# Reading an antibody interface with the Rhodococcus heme-binding protein

The starting design is an antibody Fv that sits across two helical stretches of its target, a heme-binding protein from Rhodococcus.

Target: MTLTATRAQLALDLARRHAATFDAAVAVSVVDDAGNLMCCSRTDGAASELLESATRTALGAARRMSGTPDGRGVEPAPGVTVDCGVVPAWTPHPADKPGAVGVLAVATSVSGAGPRIVETVIDEIRRFDERHRHNIS

Starting design: VH: EVQLVQSGAEVKKPGESLKISCKGSGYTFTLYTIGWVRQMPGKGLEWMGLIFAYDDYTEYSPSFQGQVTISADKSITTAYLQWSSLKASDTAMYYCAREDVLRPGRDLSWGQGTLVTVSS VL: DIVMTQTPLSSPVTLGQPASISCRSSQSLVFSSGINGLSWLQQRPGQPPRLLIYEASNLASGVPDRFSGSGAGTDFTLKISRVEAEDVGVYYCMQNRQEPVTFGGGTKVEIK

Predicted starting complex, target first:
């Protein structure tokens, strides 16, 4: 299974929606499991350096998933955090652990917002997949 | 702030077509599902189906598959429920409901309903 | 399809007394996150449905705390601690765990 452009964009759009609930300016990047950038954006008020940080971190996380050496990542500026979550593959069987098809990364200077945004988006995608009616039999 | 405004009551004859609407405002239309619910006179609630306007994904209850069409126009944040040929048994109140993909059920909002009367 | 069985069908209560409504699903309503995909709705006479409880036990915004929800998995309960005149109507459980979304048959609460 591979990360589709539609699924990558949905993860990005959900991350931006959640950033608004924290009143947080963020940069968001989504990459596939091969380390290809799928989509990225920043909200109004997010410094352009946040986008570079999110993208670099997402690429590094994707390389670690594939076993490719990526070296040591660049640390973000003081007061900035970058948080990553694994974008799950759709799985037809509830008992199966979903594979990873990509990485969502969120960079922000708002304390505590990044981990909550990432976790929430990944949970939303999983719940949407679990609810989404496709004949799984 | 979130509003779902449905089109007005309809009086129709069997065999006629009908398209009723549900306009959403005050939220990001494409990031929520719009479901349609039928309530026959004096009866309970029946889920007919939904649309996720982000990618036009639709799902129908088996009871309504092939009997109605659900669609959306995201440029005007409006969902539609459509019959090609009404039957007297389609006489009912029809509600649209918005559900948040973030936490199912948390921000469940309902339109005011559209009464459809089908009689000769 | 998940079948939702709701009891009682009718609940006449004396004003100020408690009411309890049961809902049972034919399958577990638990998401992998541990959240239960069950909501309770109120429909007053002549009005659209209104959300009371989401995720089995969370009160929706603006709902009085005399309403409470409990249960998990396949068995759920809505309680009204002290019924008031404005609580007259039909109550539905609704599973939003999987499509097709299904409802219980409804419980009519009325003052006797």

Numbering runs sequentially along each chain rather than by an antibody scheme. Every structure and binding effect here is computed, not measured.

On the target's N-terminal helix, heavy-chain Tyr54 lies against Thr6, Gln9, Leu10 and Asp13, while heavy-chain Leu31 and Asp100 meet Arg17. Heavy-chain Phe52 spans target Leu10 and Phe128, linking the two helices. Much of CDR-H3 and the light-chain loops face the target's charged C-terminal helix, from Glu124 to His132.

## Heavy-chain E59D and light-chain F31Q

Heavy-chain Glu59 has no steady target contact, while light-chain Phe31 rests on target Arg127 and Glu130. Should the binder carry both replacements, its predicted affinity falls.

The candidate cannot be placed reliably on the target. Losing an aromatic face against those long side chains is a plausible cause, but neither edit is tested alone.

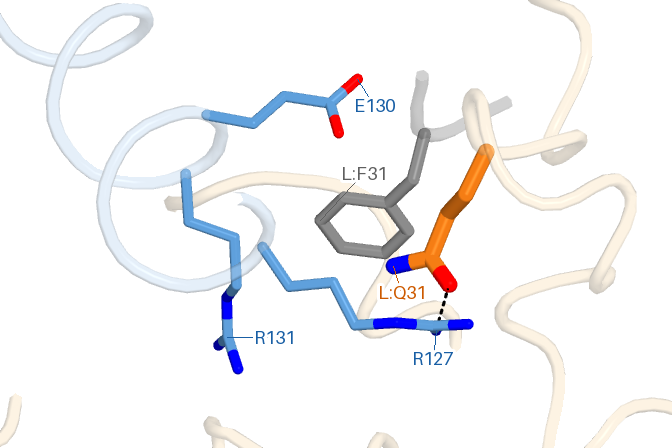
Light-chain F31Q beside target Arg127, Glu130 and Arg131, with the old side chain gray, the new one orange and target residues blue. The close-ups each come from a single predicted structure, whose polar contacts are dashed; a bond that most other predictions lack is treated as absent in the text.

## Heavy-chain F52K and light-chain E99W

Heavy-chain Phe52 covers target Leu10 and Phe128, and light-chain Glu99 forms a salt bridge with target Arg131. Engineered into the starting design, the pair is predicted to loosen binding.

No dependable binding geometry emerges. A charge on a hydrophobic patch could hurt, and so could the loss of the salt bridge.

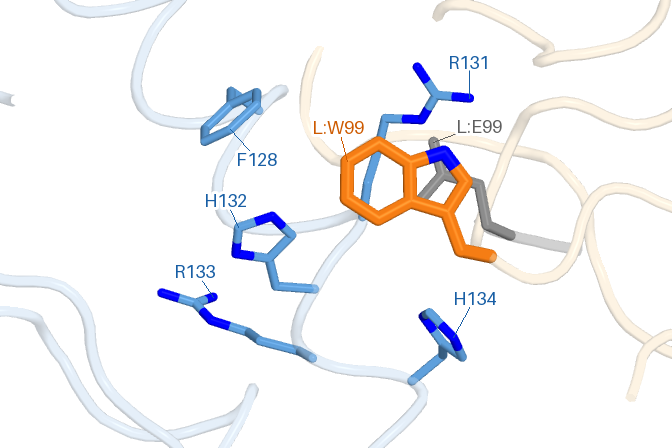
Light-chain E99W with target Phe128 and Arg131 through His134.

## Heavy-chain F52I

This replacement changes only the ring lying on target Leu10 and Phe128. Relative to the starting design, F52I makes the modelled interaction weaker.

The complex is too uncertain to show new contacts. Isoleucine is still hydrophobic, so the patch probably needs the reach or flat shape of phenylalanine as well.

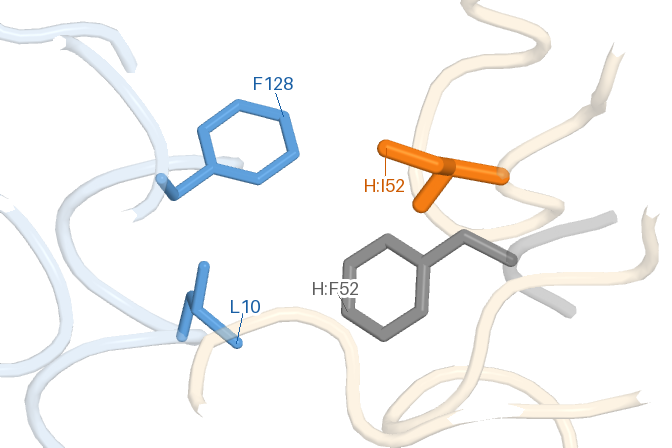
Heavy-chain F52I with target Leu10 and Phe128.

## Heavy-chain E59Q/V101T

Heavy-chain Glu59 lacks a steady partner, and heavy-chain Val101 leans on target Phe128. Once E59Q/V101T is made, the computed interaction is strengthened, and both replacements are carried forward.

Gln59 only grazes target Asn135, and Thr101 brushes target Glu124, Phe128 and Arg131. Heavy-chain Leu31 also picks up target Asp13. These light contacts do not clearly explain the gain, although a hydroxyl may suit the partly polar surroundings of heavy-chain position 101.

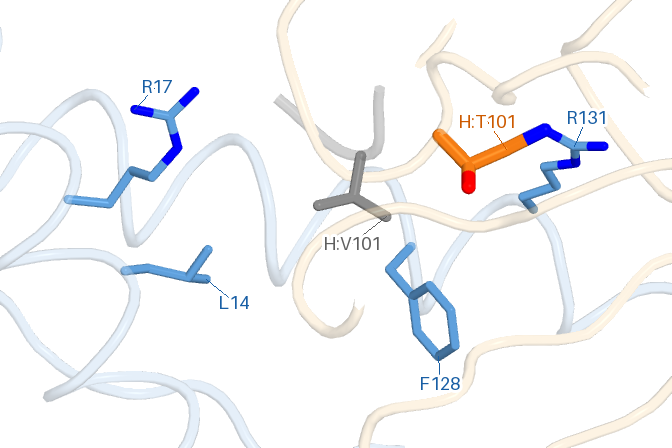
Heavy-chain V101T with target Leu14, Arg17, Phe128 and Arg131.

## Light-chain E99D

In the best design so far, light-chain Glu99 holds target Arg131 through a salt bridge and a backbone-to-backbone hydrogen bond. It also lies against target Arg131 and His132 and hydrogen-bonds to His132 and His134. Should the binder carry E99D, its affinity is expected to rise, so this replacement is kept.

Asp99 retains both bonds to Arg131 and the one to His132, but gives up the packing and the His134 bond. Perhaps the shorter acid makes the important polar contacts with less flexibility to lose on binding.

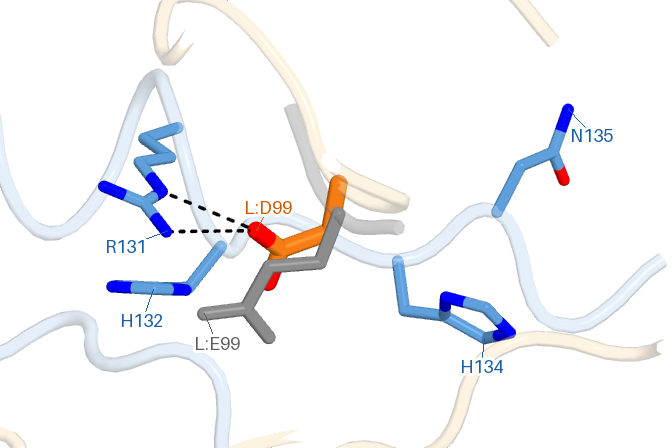
Light-chain E99D with target Arg131, His132, His134 and Asn135.

## Heavy-chain F52L/L102F

Heavy-chain Phe52 touches target Leu10 and Phe128. Heavy-chain Leu102 sits among target Leu14, Glu124 and Phe128, with a backbone hydrogen bond to Arg127. Engineered into the best design so far, F52L/L102F leaves predicted binding about the same and is not adopted.

Leu52 loses target Leu10, while Phe102 reaches it. Hydrogen bonds also appear from heavy-chain Thr101 to target His132 and from light-chain Ser33 to target Arg127. A loss at one position may be offsetting a gain at the other.

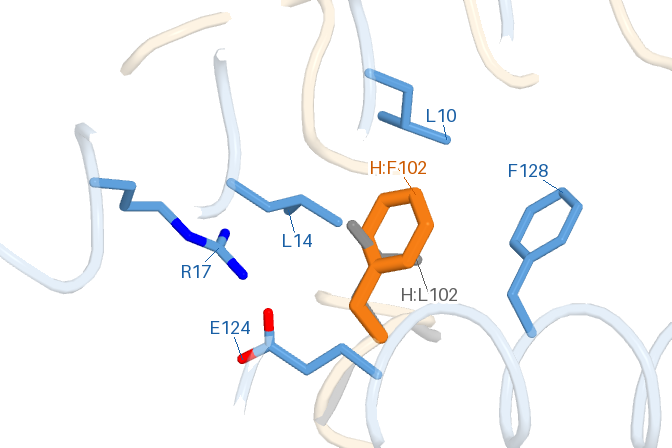
Heavy-chain L102F with target Leu10, Leu14, Arg17, Glu124 and Phe128.

## Light-chain N96L

Light-chain Asn96 makes only glancing contact with target Arg131. Relative to the best design so far, N96L makes the predicted interaction neither stronger nor weaker, and asparagine stays.

Leucine skims the same arginine, so side-chain polarity seems to matter little here.

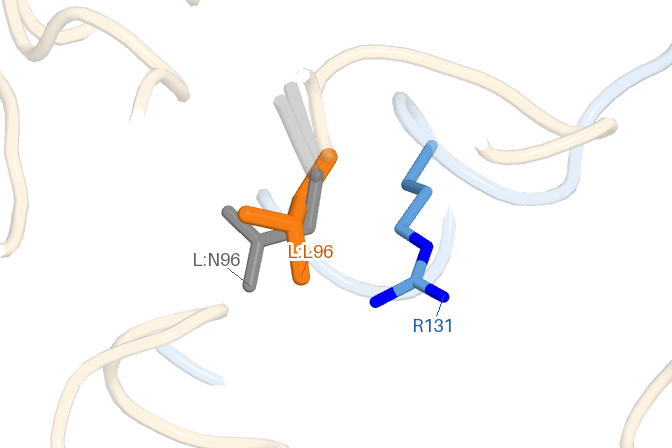
Light-chain N96L with target Arg131.

## Heavy-chain F52I/Y57I

Heavy-chain Phe52 bridges target Leu10 and Phe128, and heavy-chain Tyr57 lies against target His132. Once both become isoleucine, the modelled interaction is undermined.

Ile52 contacts target Phe128 and His132 but misses Leu10, and Ile57 just reaches target Arg133. Heavy-chain Leu102 gains target Leu10 but loses its backbone bond to Arg127. New hydrogen bonds from heavy-chain Gln59 and light-chain Asp99 apparently do not compensate. F52I is the likelier culprit, given its result alone.

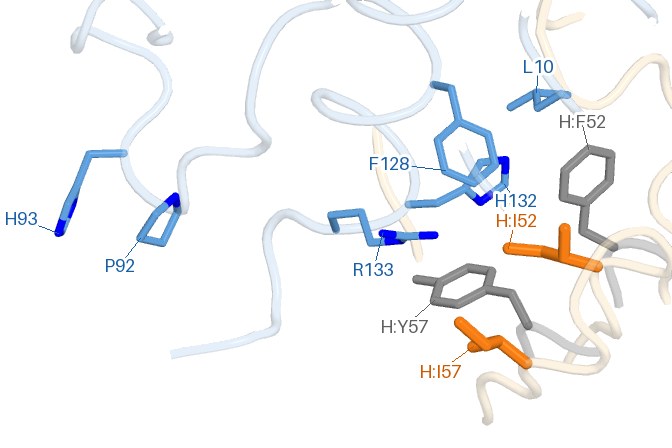
Heavy-chain F52I/Y57I with target Leu10, Pro92, His93, Phe128, His132 and Arg133.

## Heavy-chain Y54G and light-chain R97G

Heavy-chain Tyr54 covers target Thr6, Gln9, Leu10 and Asp13, hydrogen-bonding to Asp13 and to the backbone of Gln9 and Leu10. Light-chain Arg97 has a salt bridge to target Glu130 and a hydrogen bond to its backbone. Should the binder carry both glycines, its predicted affinity falls sharply.

There is no trustworthy complex to inspect. The pair presumably removes a grip on each helix and may also make the loops floppier.

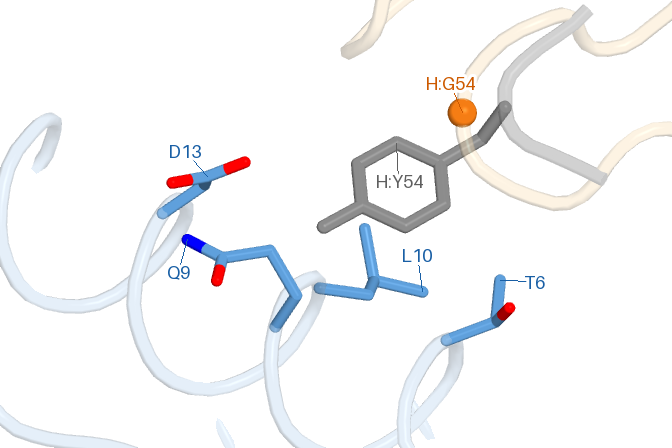
Heavy-chain Y54G with target Thr6, Gln9, Leu10 and Asp13.

## Heavy-chain R103Q

Heavy-chain Arg103 only skims target Arg127. Engineered into the best design so far, R103Q preserves computed binding and is not carried forward.

Gln103 lightly touches target Glu124 and Arg127. Removing a positive charge near an arginine might seem useful, but the contact is probably too marginal to matter.

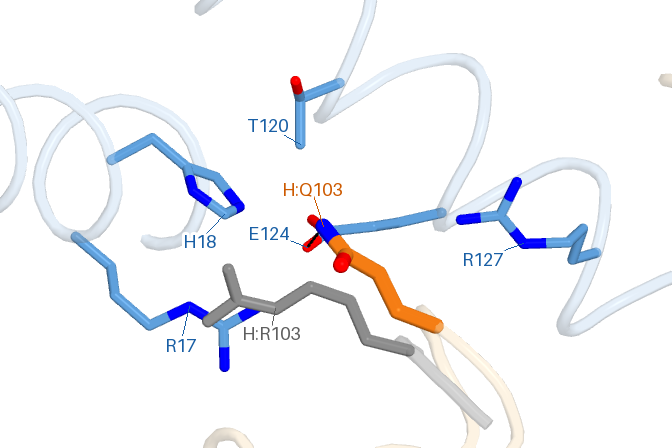
Heavy-chain R103Q with target Arg17, His18, Thr120, Glu124 and Arg127.

## Heavy-chain D100E

Heavy-chain Asp100, salt-bridged to target Arg17 at the start, now hardly reaches it. Relative to the best design so far, D100E leaves the predicted interaction about as strong, and aspartate stays.

Glu100 finds no steady target contact despite its extra length, suggesting that this charge pair contributes little in this design.

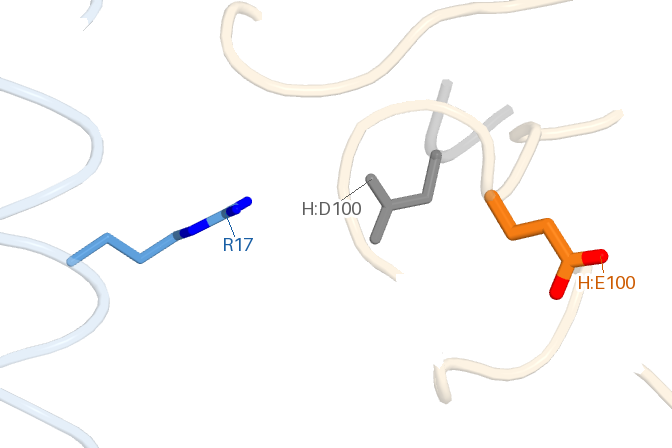
Heavy-chain D100E with target Arg17.

## Heavy-chain Y54F and light-chain D99E

Heavy-chain Tyr54 hydrogen-bonds to target Gln9, Leu10 and Asp13, while light-chain Asp99 engages target Arg131 and His132. Once these replacements are made, the interaction is predicted to weaken.

Phe54 keeps the ring's packing but none of the hydrogen bonds. Light-chain Glu99 keeps the salt bridge and the His132 bond but loses the backbone pairing with Arg131. Both losses could contribute, especially as D99E reverses an earlier gain.

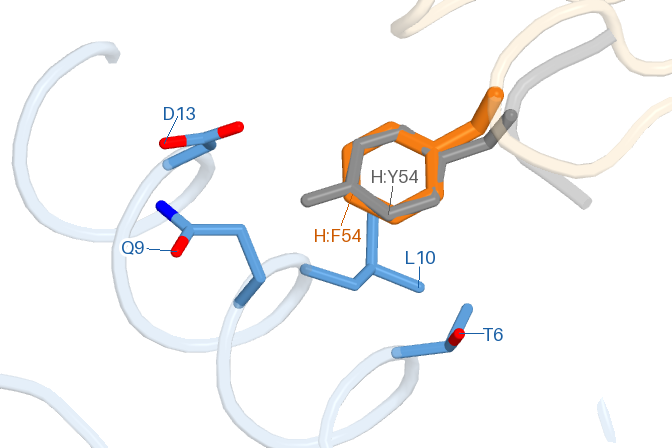
Heavy-chain Y54F with target Thr6, Gln9, Leu10 and Asp13.

## Heavy-chain L102F

Heavy-chain Leu102 contacts target Leu14, Glu124 and Phe128, and its backbone bonds to Arg127. Should the binder carry L102F alone, its computed affinity rises, making this the best design so far.

Phe102 keeps those contacts and adds target Leu10. Heavy-chain Thr101 gains a hydrogen bond to target His132, and light-chain Asn96 a backbone bond to target Arg131, though heavy-chain Leu31 leaves target Arg17. The larger ring probably fills the space between the helices better. The comparison also implies that F52L cancels this benefit in the earlier pair.

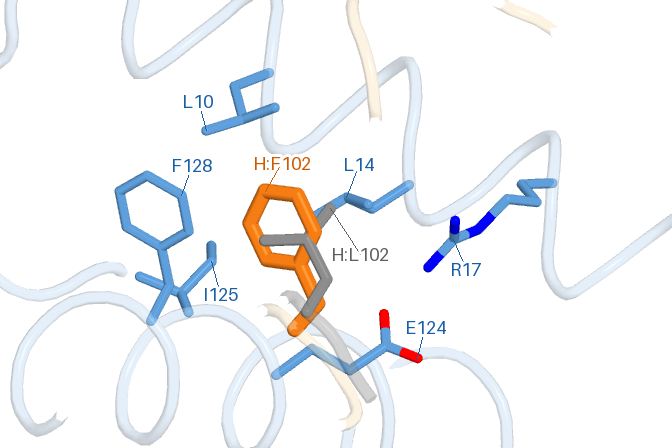
Heavy-chain L102F with target Leu10, Leu14, Arg17, Glu124, Ile125 and Phe128.

## Heavy-chain Y54F/T101V

Heavy-chain Tyr54 still bonds to target Gln9, Leu10 and Asp13. Heavy-chain Thr101 now rests on target Arg131 and His132 and hydrogen-bonds to the histidine. Engineered into the best design so far, Y54F/T101V loosens modelled binding.

Phe54 remains against the N-terminal helix and Val101 contacts target Phe128 and His132, but neither makes a hydrogen bond. Heavy-chain Leu50 also loses target His132, while some packing is gained elsewhere. Since the shapes change little, the missing hydroxyls are the likely cause, in unknown proportions.

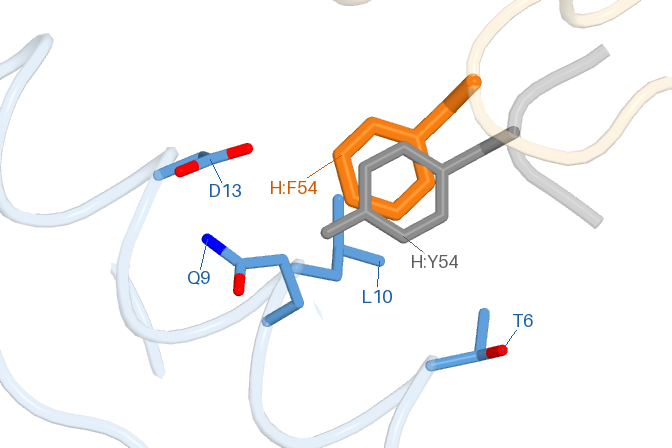
Heavy-chain Y54F beside target Thr6, Gln9, Leu10 and Asp13.

## Light-chain V101L

Light-chain Val101 lies just within reach of target Arg131. Relative to the best design so far, V101L makes the computed interaction neither stronger nor weaker, so valine stays.

Leucine settles more fully against the arginine, but extra nonpolar contact with this already well-engaged residue appears to add little.

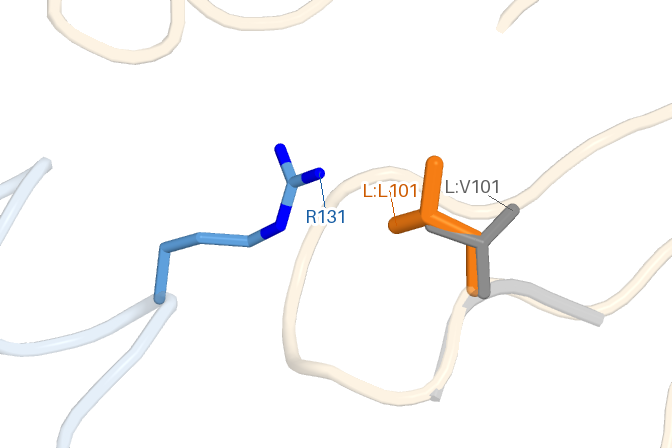
Light-chain V101L with target Arg131.

## Heavy-chain Y57A

Heavy-chain Tyr57 lies on target His132 and hydrogen-bonds to its backbone. Once Y57A is made, the predicted interaction is preserved, and the replacement is not adopted.

Ala57 has no steady target contact, but heavy-chain Gln59 now bonds to the His132 backbone. That handover may explain why such a large side chain is dispensable.

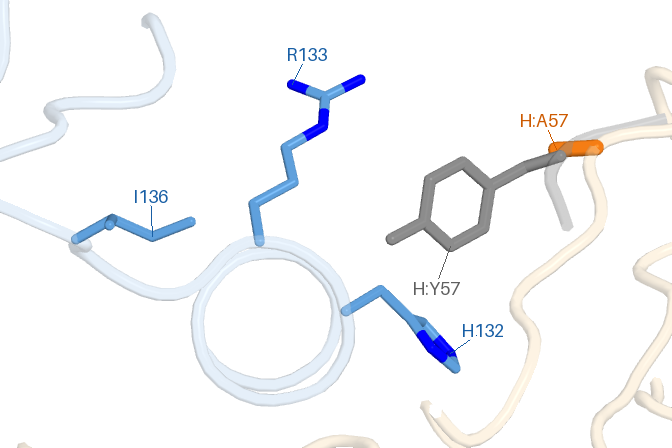
Heavy-chain Y57A with target His132, Arg133 and Ile136.

## Heavy-chain F52N/F102I

Both heavy-chain rings contact target Leu10 and Phe128, and Phe102 also meets target Leu14, Glu124 and Arg127. Should the binder carry F52N/F102I, its affinity is expected to fall steeply.

The candidate has no reliable placement. A small polar residue and a branched aliphatic one probably leave the hydrophobic patch poorly covered, though their effects cannot be separated.

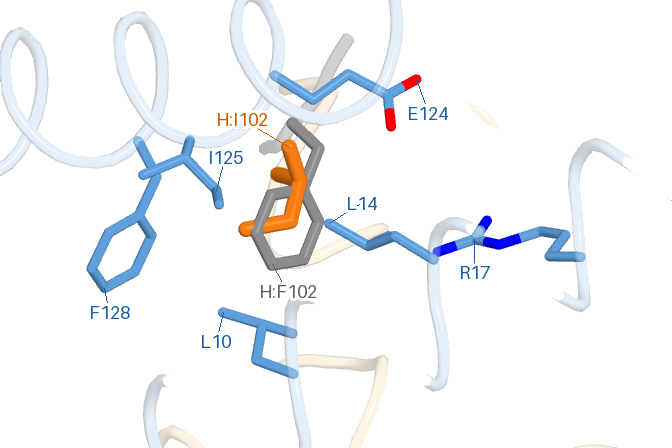
Heavy-chain F102I with target Leu10, Leu14, Arg17, Glu124, Ile125 and Phe128.

## The resulting design and what the target wants

The best design overall carries heavy-chain E59Q/V101T/L102F and light-chain E99D. It is predicted to bind far better than the start, with a confidently modelled interface.

Final design: VH: EVQLVQSGAEVKKPGESLKISCKGSGYTFTLYTIGWVRQMPGKGLEWMGLIFAYDDYTQYSPSFQGQVTISADKSITTAYLQWSSLKASDTAMYYCAREDTFRPGRDLSWGQGTLVTVSS VL: DIVMTQTPLSSPVTLGQPASISCRSSQSLVFSSGINGLSWLQQRPGQPPRLLIYEASNLASGVPDRFSGSGAGTDFTLKISRVEAEDVGVYYCMQNRQDPVTFGGGTKVEIK

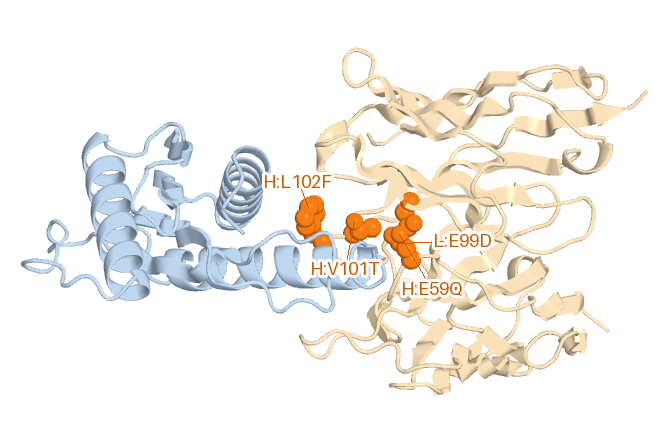
The whole final complex, with the target pale blue, the binder pale orange and side chains that differ from the start as orange spheres.

The predictions favor phenylalanine at heavy-chain positions 52 and 102, together covering target Leu10, Leu14 and Phe128. Around that core they favor well-placed polar groups: heavy-chain Tyr54 for target Asp13 and the nearby backbone, and the short acid light-chain Asp99 for target Arg131 and His132. Heavy-chain Thr101 also appears to suit target His132, while light-chain Phe31 and Arg97 hold the edge around target Glu130. The support for Tyr54, Thr101, Phe31 and Arg97, as for heavy-chain Gln59, comes only from paired replacements.

Heavy-chain positions 57, 100 and 103 and light-chain positions 96 and 101 tolerate the replacements tried, with no predicted gain. The changes to avoid, by these predictions, are smaller, branched or polar residues in place of the core rings, loss of the hydrogen-bonding hydroxyls, glycines at the helix contacts, and a longer or bulkier side chain at light-chain position 99.